User: The target is the ChsH2 C-terminal OB-fold domain-containing protein from Burkholderiales, possibly just one domain of it.

Target sequence: MTTPAPGLWSSDTPATLQASRHRDTGARHFPALPAHSPLAAQYDTVPVRGAGTVYSFTVIHPAPKTGLPPYALGYVDLDGPLRVFGRLEGKERPAIGDRYAPVADATFGYVFQAEQD

Starting binder: NSNELIYLKASQLPKEIKKDDVLAVQYLNKEGTEVLIKYEKDGEINTALVAYEDGEPKLKAIFYSDGRIEKFN

Advisor: All structures and binding outcomes here are computed, with no measured affinities behind them.

User: The first trial pairs D54S with I69M. The binder's loop residue Asp54 forms a salt bridge with target Lys65, and its Ile69 lies against target Ser56, Phe57 and Thr58. What's the verdict?

Advisor: Unfavourable, with far weaker predicted binding and no reliable placement on the target. Serine gives up the charge pair, and flexible methionine may fit less snugly than branched isoleucine. Either could be responsible.

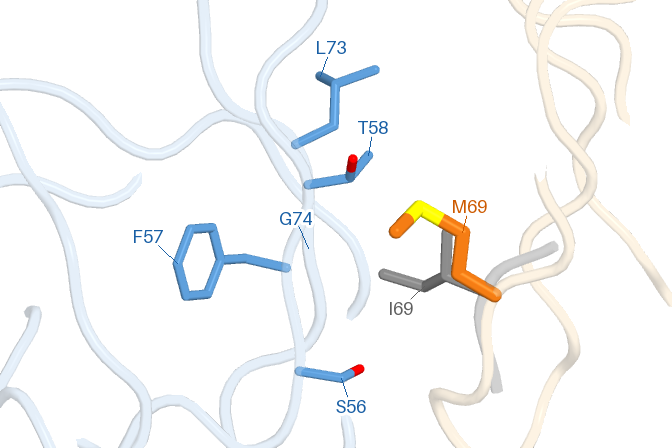
I69M by target Ser56, Phe57 and Thr58, overlaid on the earlier pose, with the old side chain gray, the new one orange and target residues blue. Only one of the repeated predictions is pictured each time, with dashes for its possible hydrogen bonds; the discussion ignores those that don't recur across predictions.

User: Binder Asn1 has no stable target contact, while Asp66 hydrogen-bonds through its backbone to target Arg83. Following N1G and D66N in these loops, how does the design compare with the start?

Advisor: It is predicted to bind better and becomes the current lead. Gly1 makes a backbone-to-backbone hydrogen bond with target Ala106, and Asn66 keeps the Arg83 bond. Glycine's flexibility may help the terminus reach the target, but neither substitution is tested alone.

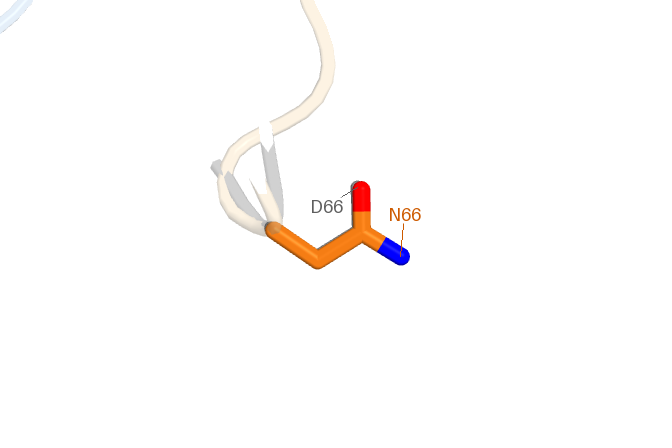
D66N, with no target residue near enough to draw.

User: Thr47, on the binder's third strand, touches target Phe85. Does T47I reduce affinity?

Advisor: No, predicted affinity increases, and this becomes the current lead. Ile47 meets the same ring. It keeps threonine's branched shape but replaces the hydroxyl with hydrocarbon, which probably suits an aromatic neighbour better.

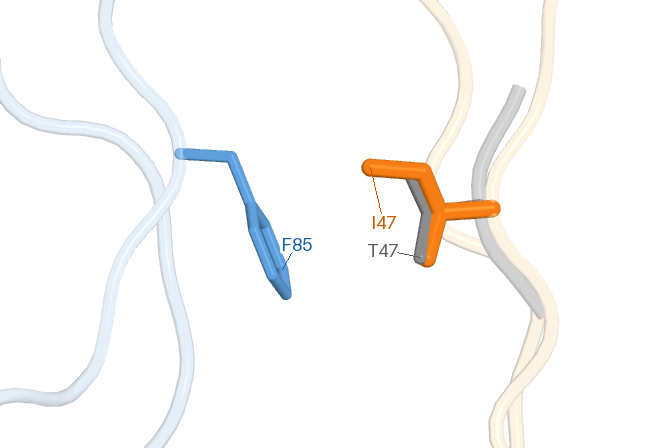
T47I beside target Phe85.

User: Consider F63W. Phe63, on the binder's fourth strand, nestles among target Thr58, Leu73, Tyr75 and Phe85. Does it raise, lower or preserve binding?

Advisor: It lowers predicted binding sharply, leaving no dependable pose. This largely hydrophobic site seems closely matched to a phenyl ring, and tryptophan's double ring is probably too big.

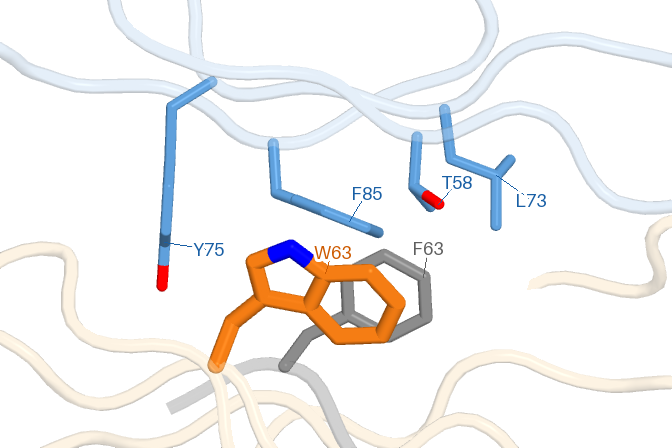
F63W among target Thr58, Leu73, Tyr75 and Phe85.

User: Binder Leu49 rests on target Ile60, and binder Lys71 hydrogen-bonds to target Thr58 and the backbone of Val59. Is L49M with K71A harmful or helpful?

Advisor: Very harmful in the prediction, which finds no convincing complex. Alanine cannot make lysine's side-chain bonds, and methionine reshapes a hydrophobic contact, but their effects can't be separated.

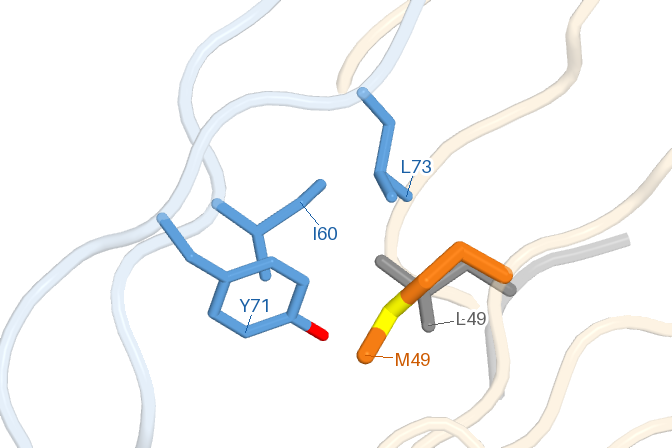
L49M near target Ile60, Tyr71 and Leu73.

User: The binder's loop residue Leu28 touches target Tyr71 and Phe108, and Phe63 occupies the site by Leu73 and Tyr75. What's the verdict on L28Y with F63Y?

Advisor: Strongly unfavourable, with no trustworthy binding pose predicted. Tyrosine at 63 may bury a hydroxyl without a partner, while at 28 it could crowd the target's rings.

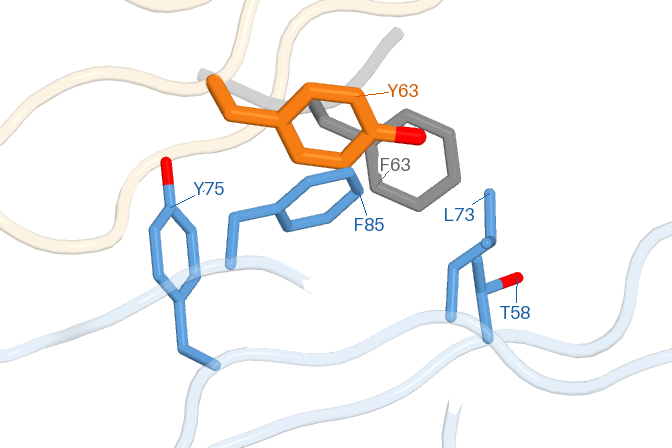
F63Y among target Thr58, Leu73, Tyr75 and Phe85.

User: Gly67, on the binder's fifth strand, makes a backbone hydrogen bond to target Ser56. Following G67H, how does the design compare with the current lead?

Advisor: It is predicted to bind far worse. His67 touches target Tyr55, Tyr75 and Arg83 and hydrogen-bonds to Arg83, but the Ser56 bond disappears, as does binder Asn66's bond to Arg83. A side chain here probably displaces the backbone, costing more than the new contacts return.

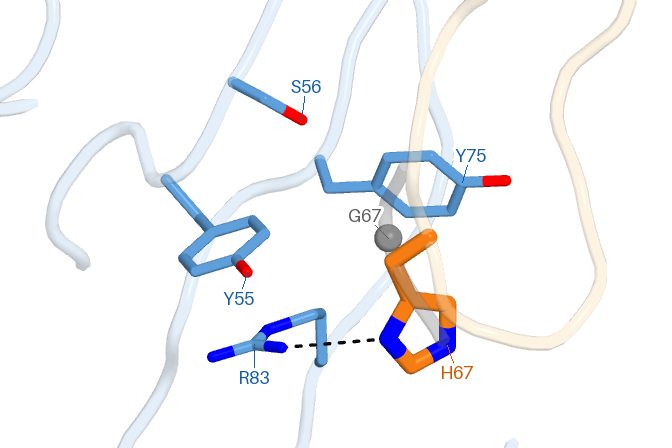
G67H near target Tyr55, Ser56, Tyr75 and Arg83.

User: Gln26, on the binder's first strand, grazes target Phe108, and binder Lys71 bonds to target Thr58 and Val59. Does Q26Y with K71V reduce affinity?

Advisor: No, predicted affinity seems steady, and the current lead stays. Tyr26 finds no lasting contact, and binder Leu28 loses Phe108. Val71 sits against Thr58 without the hydrogen bonds, suggesting that nonpolar contact can stand in for them, at least in this pairing.

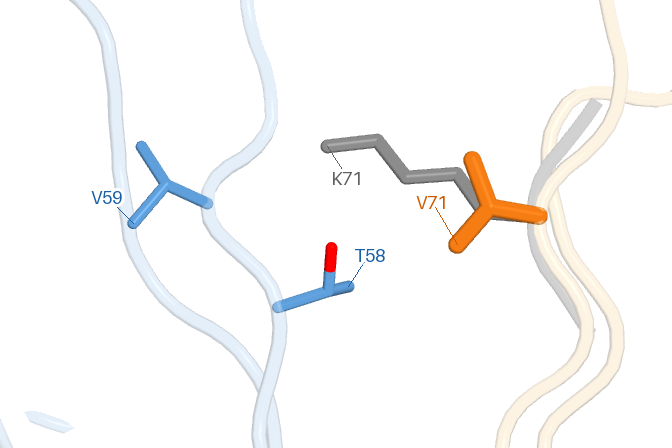
K71V beside target Thr58 and Val59.

User: Consider L36M, where the binder's second-strand leucine meets target Phe85. Does it raise, lower or preserve binding?

Advisor: It lowers predicted binding greatly. Met36 still touches Phe85, so the contacts don't explain the drop. Leucine's compact, branched shape may matter as much as its hydrophobicity.

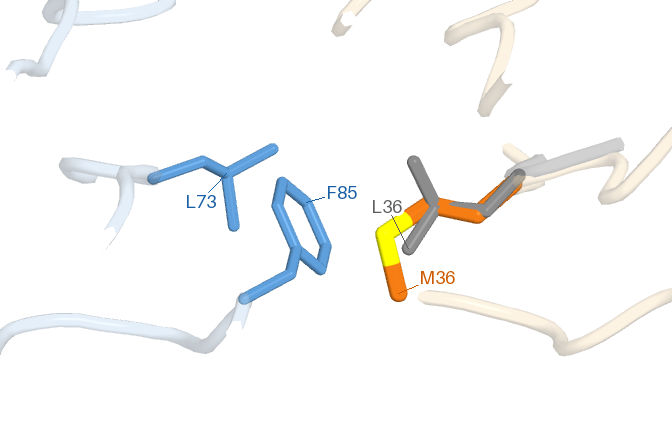
L36M near target Leu73 and Phe85.

User: Binder Leu49 covers target Ile60, and Phe63 contacts target Thr58, Leu73, Tyr75 and Phe85. Is L49V with F63I harmful or helpful?

Advisor: Markedly harmful, and the prediction cannot place the binder with confidence. Both side chains stay hydrophobic but shrink, so either may leave a gap against the target's strands.

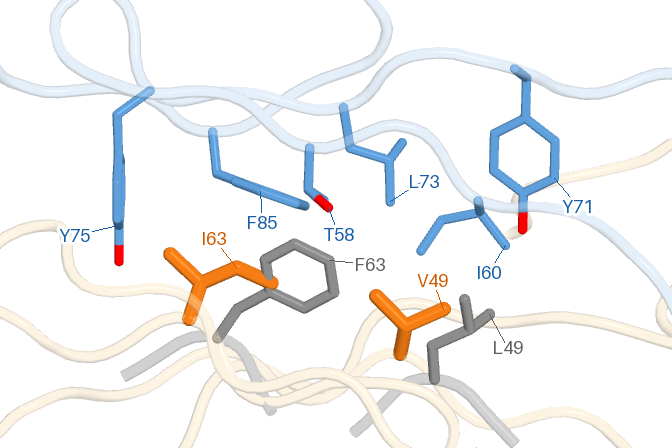
F63I and L49V facing target Thr58, Ile60, Leu73, Tyr75 and Phe85.

User: Glu34, on the binder's second strand, hydrogen-bonds to target Tyr71. What's the verdict on E34G?

Advisor: Unfavourable, with much weaker predicted binding. Gly34 makes no stable contact, and binder Leu28 leaves target Phe108 while gaining a backbone bond to Arg87. Losing the carboxylate probably removes an anchor, and glycine may also loosen the strand.

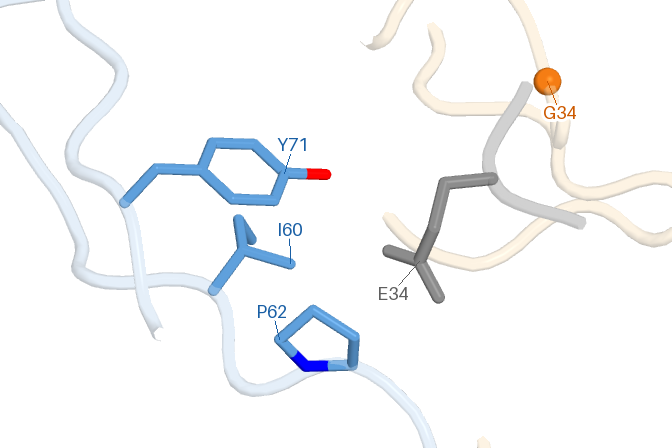
E34G near target Ile60, Pro62 and Tyr71.

User: Binder Asn66 and Gly67 bond through their backbones to target Arg83 and Ser56, respectively. Following N66H and G67A, how does the design compare with the current lead?

Advisor: It is predicted to bind far worse, with no credible pose. Together with G67H, this suggests that position 67 has little room for a side chain, though His66 could share the blame.

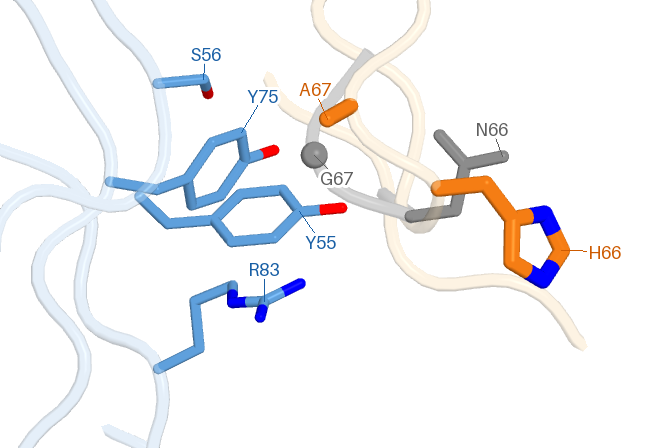
G67A and N66H near target Tyr55, Ser56, Tyr75 and Arg83.

User: Binder Leu28 lies against target Tyr71 and Phe108, while Glu70, on the fifth strand, has no persistent target contact. Does L28M with E70L reduce affinity?

Advisor: No, predicted affinity rises, making this the current lead. Met28 touches the same rings, and Leu70 makes no steady contact. Methionine may mould better to the aromatics, or leucine may stabilise the strand, but the unchanged contacts don't settle it.

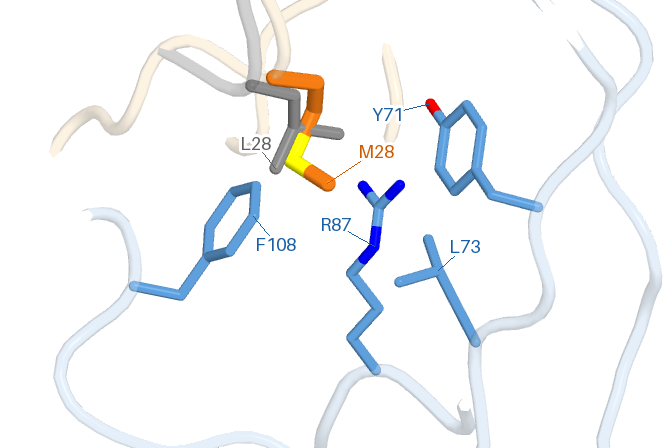
L28M near target Tyr71, Leu73, Arg87 and Phe108.

User: Consider E34N with I47A. Binder Glu34 touches target Pro62 and bonds to Tyr71, and Ile47 meets target Phe85. Does the pair raise, lower or preserve binding?

Advisor: It lowers predicted binding steeply, and no reliable complex emerges. Asparagine may be too short to reach Tyr71, and alanine too small to cover Phe85. Both ideas fit the earlier single substitutions at these positions.

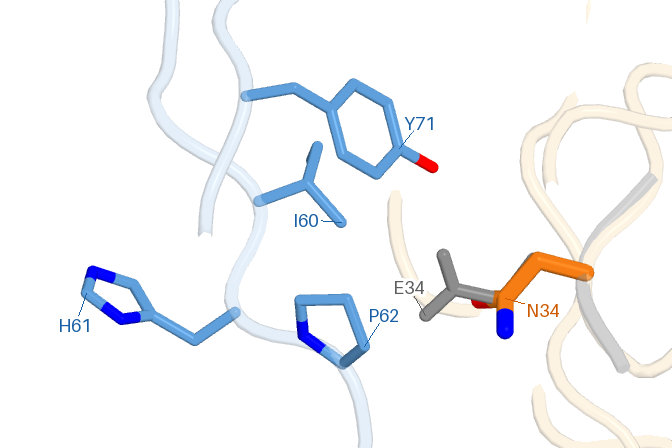
E34N near target Ile60, His61, Pro62 and Tyr71, overlaid on the earlier pose.

User: Binder Gln26 brushes target Thr107 and Phe108, and Met28 contacts target Tyr71 and Phe108. Is Q26E with M28R harmful or helpful?

Advisor: Harmful, with weaker predicted binding. Neither new residue holds a contact. Binder Tyr27 now meets Thr107 and Phe108, and Glu31 takes over target Leu68 from Asn29, while Glu34 loses target Pro62. The loop seems to rearrange, perhaps because charged groups suit this aromatic patch poorly.

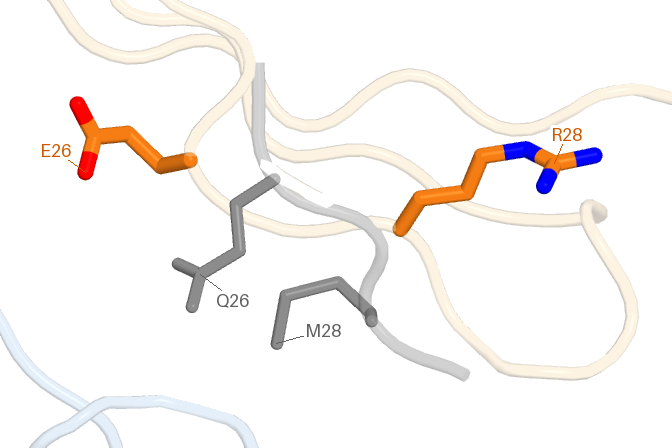
M28R and Q26E, with the old binder overlaid on the new pose and no target residue near enough to draw.

User: The binder's loop residue Asn29 leans on target Leu68. What's the verdict on N29D?

Advisor: Neutral. Predicted binding is about the same, so the current lead stays. Asp29 keeps the Leu68 contact, probably because its shape is so similar, and binder Lys60 gains a hydrogen bond to the backbone of target His61 without evident benefit.

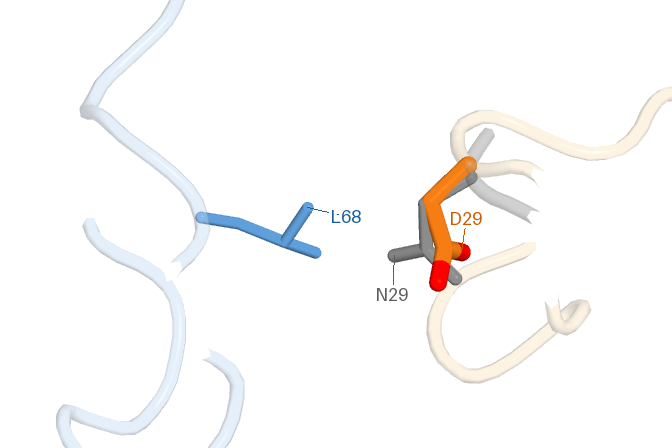
N29D beside target Leu68.

User: Which design is best overall, and what does this target want from a binder?

Advisor: The best carries N1G, L28M, T47I, D66N and E70L. It is predicted to bind far better than the start, with a confidently modelled interface.

Its sequence is: GSNELIYLKASQLPKEIKKDDVLAVQYMNKEGTEVLIKYEKDGEINIALVAYEDGEPKLKAIFYSNGRILKFN

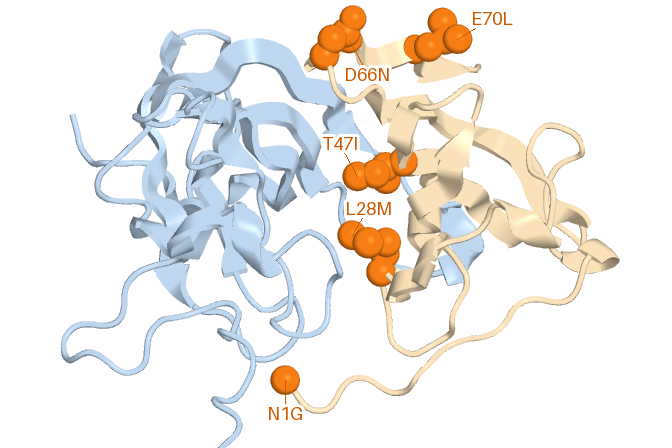
The final complex, with the target pale blue, the binder pale orange and side chains that differ from the start as orange spheres.

The predictions favour closely fitted hydrophobic side chains against the target's strands: phenylalanine at binder position 63, and Leu36 and Ile47 against target Phe85. Binder Leu49 on target Ile60 and Ile69 along Ser56 to Thr58 are worth keeping, though neither is varied alone. Binder position 28 seems to suit methionine or leucine against target Tyr71 and Phe108.

Among polar contacts, they favour Glu34 reaching target Tyr71, and Gly67 and Asn66 presenting their backbones to target Ser56 and Arg83. Binder positions 29 and 71 appear more tolerant. The predictions argue against resizing Phe63, putting methionine at 36, shortening Glu34 or adding a side chain at 67 and, less certainly, against placing charges by target Phe108.